# Mutating a minibinder against a Pedobacter peptidoglycan-binding protein

Target, a Pedobacter peptidoglycan-binding protein or one domain of it: MGANKGWFWAVCIVCVCGGSGYSSSIVDYNKKNEYERIIEIARKEIGVREATNRNDGQRVEGYLGYVGFKKGAPYCAAFLSWCFGQAGYSQPRTAWSPALFPASRLVKEPLPGIVYGLYYAGLGRIGHCGLVENVRNDWVYGAEGNTNEAGGREGQGVYRKIRHKRTIHVYSDWVR

Starting binder: MENFTEADAREHLRMLNELFEAKRDGDTAEANRVFADIMRRFDPDFEDVPDMTEEELERASARAKDLYFHLLERRARQ

Predicted structure:
Amino acid sequence: MGANKGWFWAVCIVCVCGGSGYSSSIVDYNKKNEYERIIEIARKEIGVREATNRNDGQRVEGYLGYVGFKKGAPYCAAFLSWCFGQAGYSQPRTAWSPALFPASRLVKEPLPGIVYGLYYAGLGRIGHCGLVENVRNDWVYGAEGNTNEAGGREGQGVYRKIRHKRTIHVYSDWVR
Amino acid sequence: MENFTEADAREHLRMLNELFEAKRDGDTAEANRVFADIMRRFDPDFEDVPDMTEEELERASARAKDLYFHLLERRARQ
Repeated sequence: MGANKGWFWAVCIVCVCGGSGYSSSIVDYNKKNEYERIIEIARKEIGVREATNRNDGQRVEGYLGYVGFKKGAPYCAAFLSWCFGQAGYSQPRTAWSPALFPASRLVKEPLPGIVYGLYYAGLGRIGHCGLVENVRNDWVYGAEGNTNEAGGREGQGVYRKIRHKRTIHVYSDWVR
Repeated sequence: MENFTEADAREHLRMLNELFEAKRDGDTAEANRVFADIMRRFDPDFEDVPDMTEEELERASARAKDLYFHLLERRARQ
């Protein structure tokens, strides 16, 4: 069940209650459950490694295949797209990290389940991304598919990363 | 390319996948040939296969990918 079901549930409650008494707590609770679901999906992938000659490469190719790409392509955006797809979302679905941050989805703060993007000056755009697991003070704990779009690598798989907020350029919310 | 059709998008994606696979395999000659094929879709007079190094191919492949997604965005807005 995707974010639309949570939205529809909240709309139905509003309709039953006559509309004027709708509680934002009900919407917030449904969204919290959806964020936690996406985080759990991403968390289960932490530890996936790009295979040399093992089946570990099949996982990365699964992320890429979900967005129409094959092995060899950078997969940071594909990984996040795959996580949302596993949670029943039709979007985001992209291999291109800038597409994760359309104006309509931008938010100001990293909260659990929010997508974050890193700006790469050499590309002149967002070139890497992750999913916020948790935030402690100024430090974002995230799940990342570790091939960035500039061809660099911060590991060979899906990793938990700790990043200072000052290094993060943008955040987006794909939960409805 | 003046009218970026759905068939154009499928072909561009196919070529991008070939480009990334050649790069992954370290086949620089093949990667350069595929890049030239991509460029010929936008400039049919693109004659020479470039002789880019692996480092230059990182930038070129990123630009080819950007072109694809920018064209997809433009098409989606029509």

Every structure and binding outcome here came from computation rather than experiment.

## Variant 1

I looked at binder mutations F20→Q and R59→Y. Predicted call: much weaker binding. On helix 1, F20 had rested against target F69, G72, A73 and P74, while R59 on helix 3 had no lasting partner. The variant could not be placed reliably, possibly because glutamine replaced a broad nonpolar ring.

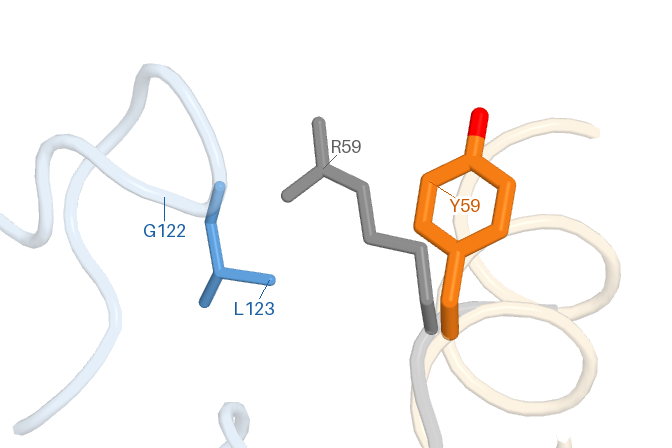
R59→Y overlaid on the baseline pose near target G122 and L123, with the old side chain gray, the new one orange and target residues blue. Each close-up shows one of several predicted models, with close polar atoms joined by dashes; the text counts only contacts that most of the models share.

## Variant 2

My read on L13→G with N17→L: a large predicted loss in affinity. Both sat on helix 1, where L13 touched target G68 and F69, and N17 hydrogen-bonded to the backbone of target G68 and K70. No dependable pose emerged. Leucine cannot make those side-chain bonds, and glycine may have loosened the helix.

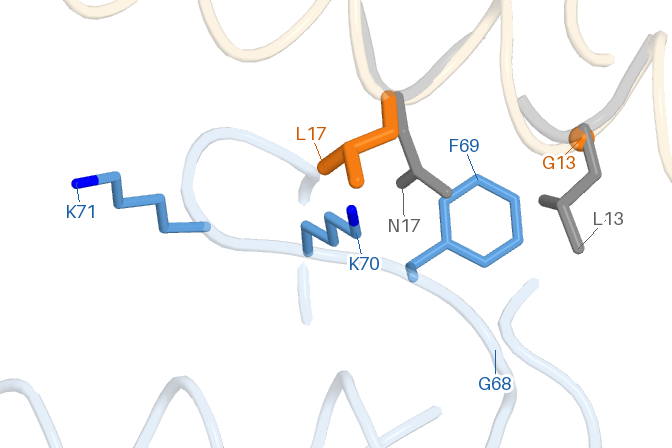
L13→G and N17→L overlaid on the baseline pose beside target G68, F69, K70 and K71.

## Variant 3

F20→R with E21→Y made the modelled binder bind far worse. Binder E21 had only grazed target K71. The new arrangement was uncertain, but arginine seemed a poor replacement for the F20 ring on a largely nonpolar patch flanked by target lysines.

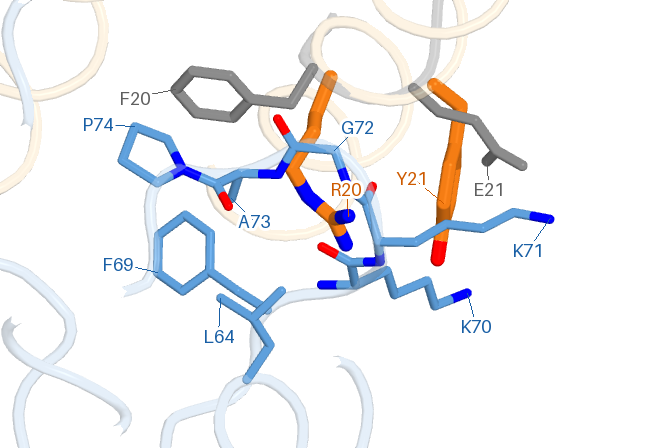
F20→R and E21→Y overlaid on the baseline pose near target F69 through P74.

## Variant 4

Next came F20→D and R59→N. Predicted call: sharply reduced binding. Again the complex was unresolved. Aspartate is short and costly to bury, so it probably could not cover the target surface from F69 to P74 as binder F20 had.

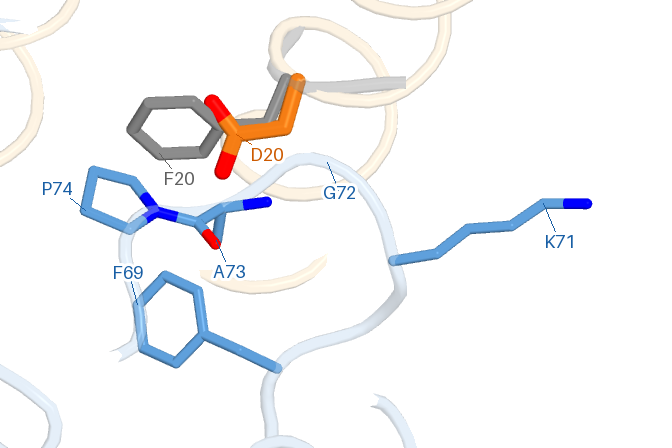
F20→D overlaid on the baseline pose beside target F69, G72, A73 and P74.

## Variant 5

My read on L16→R with R24→N: a steep drop in expected affinity. On helix 1, L16 had leaned on target F69, and R24 on target K71 and G72. Asparagine removed a positive charge near target K71, yet no trustworthy pose resulted. Putting charge into the leucine's nonpolar contact may have outweighed any relief.

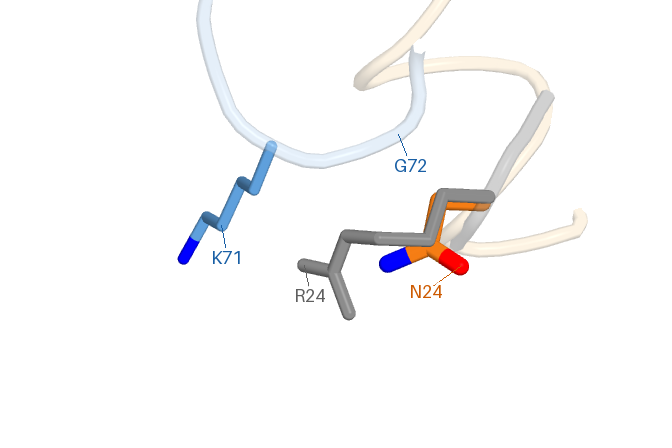
R24→N overlaid on the baseline pose near target K71 and G72.

## Variant 6

L13→F with F69→Y made the binder bind much worse in the prediction. The binder's own F69, on helix 3, had nestled against target F69, A95 and W96. Both mutations added bulk around target F69, so crowding was plausible, although the pose was too doubtful to confirm it.

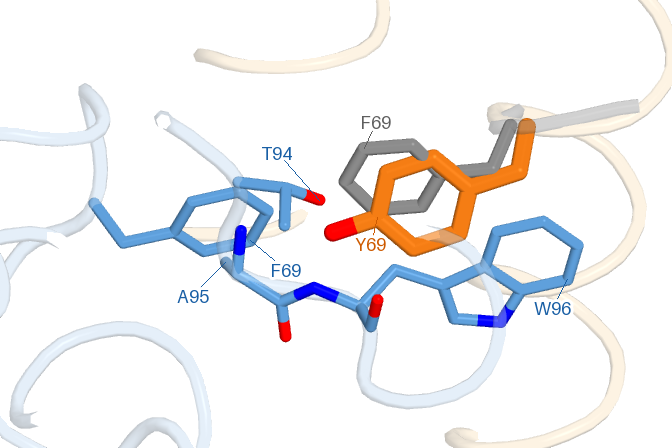
Binder F69→Y overlaid on the baseline pose among target F69, T94, A95 and W96.

## Variant 7

I looked at E58→S and F69→W. Predicted call: greatly weakened binding. Binder E58, on helix 3, had merely brushed target A150 and G151. No convincing complex formed; tryptophan may have been too large for the space binder F69 filled.

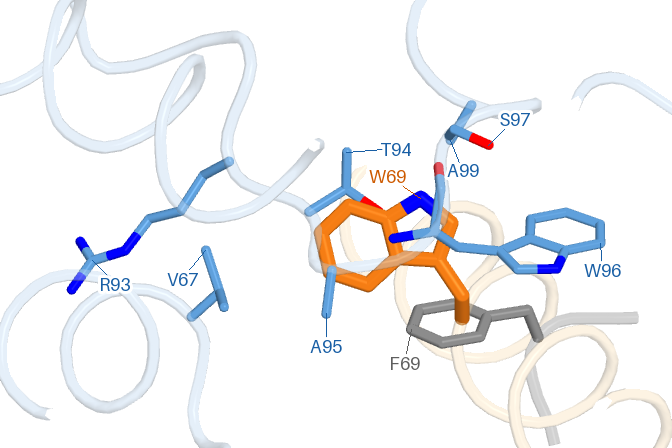
Binder F69→W overlaid on the baseline pose near target V67, T94, A95 and W96.

## Variant 8

My read on L13→K with E58→D: a predicted gain in affinity. Binder K13 still touched target F69, plausibly through its hydrocarbon stem, and the shorter D58 settled against target G151. However, binder positions 13 and 17 lost their respective contact and hydrogen bond with target G68, so the contacts did not fully explain the gain. Both mutations entered the baseline.

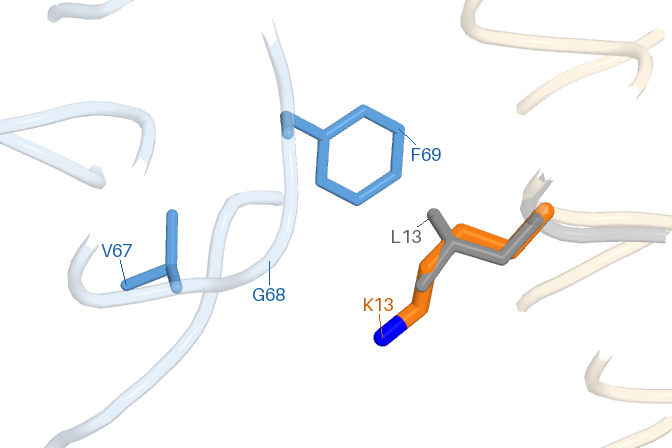
L13→K beside target V67, G68 and F69.

## Variant 9

D66→G with E73→R made the modelled binder bind far worse. On helix 3, D66 had hydrogen-bonded to target W96 and formed a salt bridge with target R125; glycine kept neither. R73 only skimmed target W96, which E73 had lain against, and binder H70 lost that contact too. The weakened hold on this tryptophan and arginine probably explained the decline.

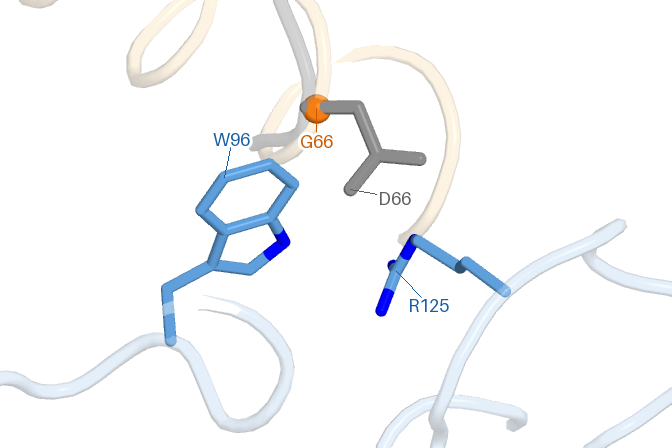
D66→G near target W96 and R125.

## Variant 10

Next were L16→F and D58→M. Predicted call: much poorer binding. The mutations enlarged the side chains facing target F69 and G151, respectively. Either could have crowded its neighbor, but the model found no reliable placement to show which.

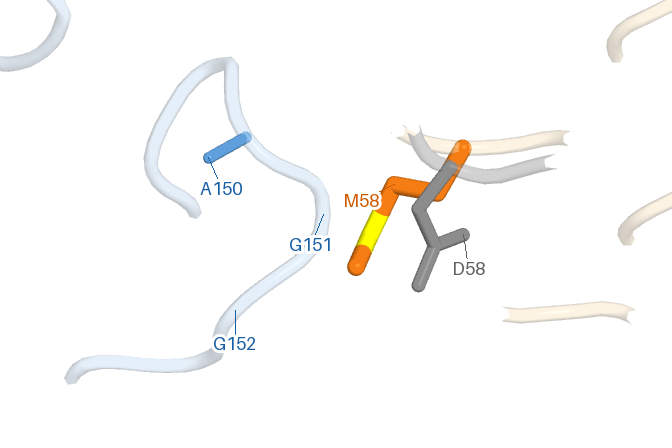
D58→M overlaid on the baseline pose near target A150, G151 and G152.

## Variant 11

My read on L16→F with E73→A: a large expected loss in affinity. Alanine shortened a side chain that had reached target W96, and the pose was again uncertain. This second setback involving binder F16 suggested that a rigid ring fitted against target F69 less well than leucine.

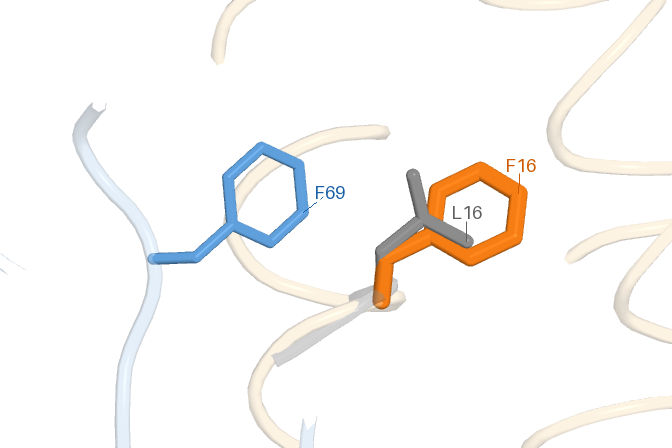
L16→F overlaid on the baseline pose beside target F69.

## Variant 12

N17→A with A62→M made predicted binding far worse. On helix 3, M62 reached target P74, L123 and E149, where alanine had made only glancing contacts. But binder A17 lost the hydrogen bond to the target K70 backbone, and both it and F20 lost contact with target F69. The added packing apparently could not offset helix 1's looser fit.

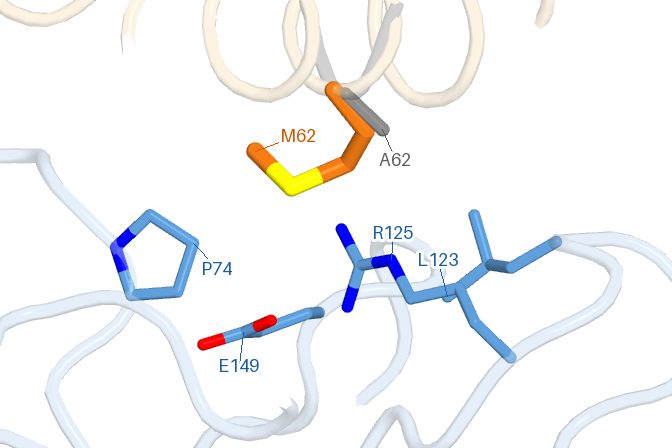
A62→M among target P74, L123, R125 and E149.

## Variant 13

I looked at N17→D and F69→W. Predicted call: severely reduced binding. The complex could not be modelled with confidence. Aspartate matches asparagine's size but lacks its hydrogen-bond-donating amide, which may have mattered against the target backbone. Tryptophan again risked crowding target F69, A95 and W96.

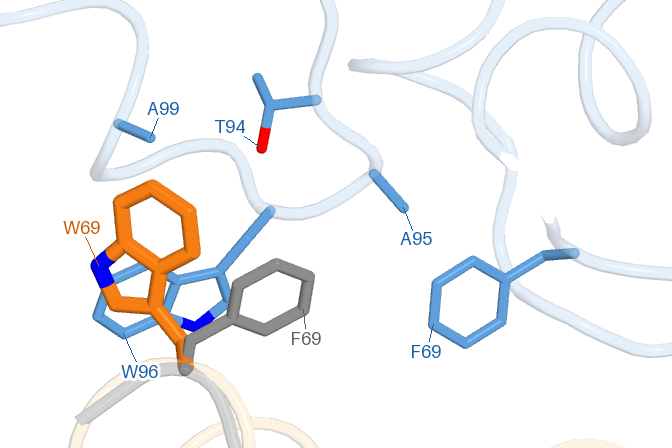
Binder F69→W overlaid on the baseline pose among target F69, T94, A95 and W96.

## Variant 14

My read on D58→R with D66→L: a major loss in computed affinity. Leucine could reproduce neither binder D66's hydrogen bond to target W96 nor its salt bridge to target R125. Arginine also brought bulk and a reversed charge toward target G151. With the pose unsettled, either explanation remained possible.

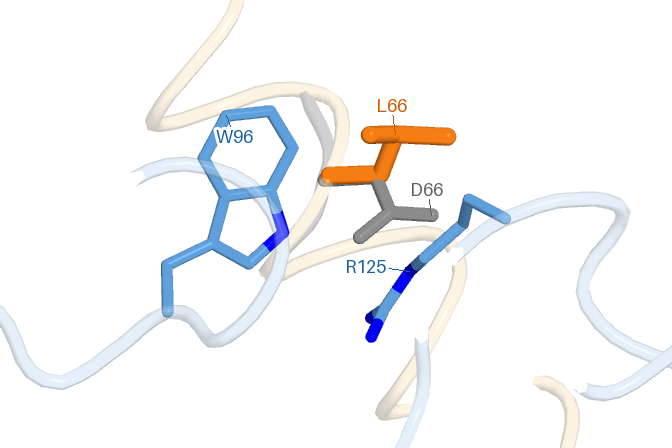
D66→L overlaid on the baseline pose near target W96 and R125.

## Variant 15

N17→Y with D66→L made the modelled binder bind much worse, leaving no credible pose. The pair removed the amide that bonded to the target K70 backbone and the acid that engaged target W96 and R125. Larger, greasier side chains apparently could not replace these directional interactions.

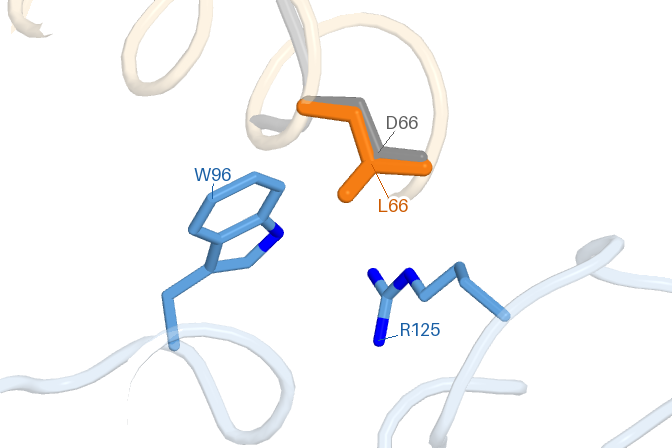
D66→L overlaid on the baseline pose beside target W96 and R125.

## Variant 16

I looked at R24→H and K65→M. Predicted call: enhanced binding. In the baseline, binder R24 formed a salt bridge with target D56 but sat near the like-charged target K71. H24 hydrogen-bonded to D56 instead and kept its backbone bond to target R54, probably with less repulsion.

On helix 3, M65 gave up the lysine's salt bridge to target E149, hydrogen bond to target A95 and contact with target W96. It lay against target F69, P74 and A95, a nonpolar setting suited to methionine. Binder N17 also regained its bond to target G68, and binder E21 met target K70. Both mutations joined the baseline, their individual contributions unknown.

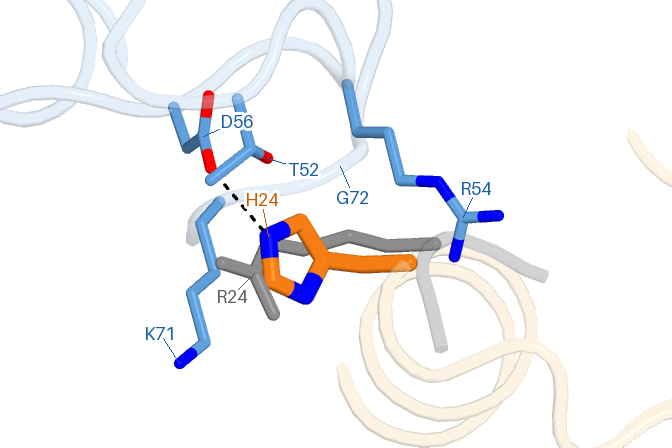
R24→H among target T52, R54, D56, K71 and G72.

## Variant 17

My read on F20→Y with E73→H: no real difference in predicted affinity. Binder Y20 still covered target G72, A73 and P74, though not F69, and H73 stayed against target W96. Binder M65 lost target P74 and A95, and binder F69 also lost A95. Keeping a ring at position 20 may have preserved enough of the fit. The baseline was unchanged.

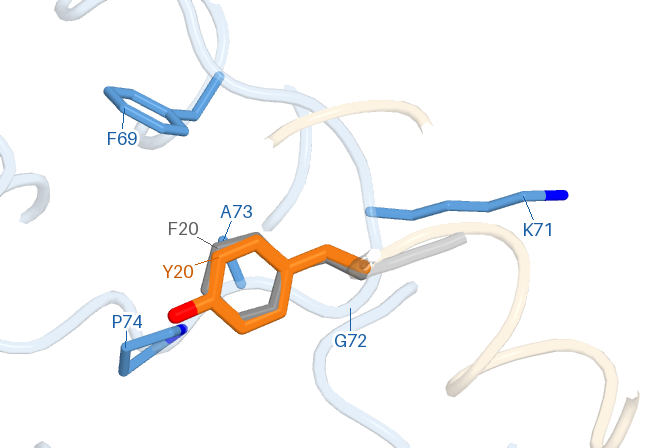
F20→Y beside target F69, G72, A73 and P74.

## What the predictions favor

The best design came from variant 16 and carried L13→K, R24→H, E58→D and K65→M. It was predicted to bind far better than the starting binder, with a confidently modelled interface.

Final binder: MENFTEADAREHKRMLNELFEAKHDGDTAEANRVFADIMRRFDPDFEDVPDMTEEELDRASARAMDLYFHLLERRARQ

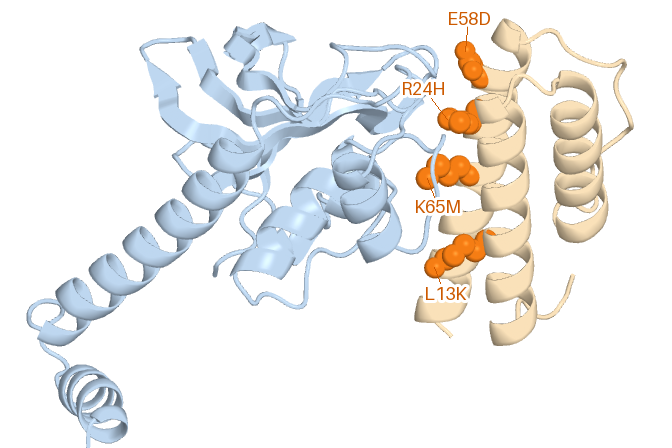
The final complex, with the target pale blue, the binder pale orange and the mutated side chains as orange spheres.

The predictions favored a fitted nonpolar core around target F69, P74 and A95: leucine at binder position 16, an aromatic ring at 20, methionine at 65 and phenylalanine at 69. Polar anchors flanked it, with binder N17 bonding to the backbone of target G68 and K70, and binder D66 engaging target W96 and R125. Binder H70 and E73 also lined that tryptophan. At the edges, the preferred design had lysine at 13, a short acid at 58 facing target G151, and histidine at 24 facing target D56.

The changes to avoid were replacing binder N17 or D66, putting nonaromatic polar residues at 20, and adding bulk at 16 or 69. Because every variant paired two mutations, these position-by-position preferences remain inferences.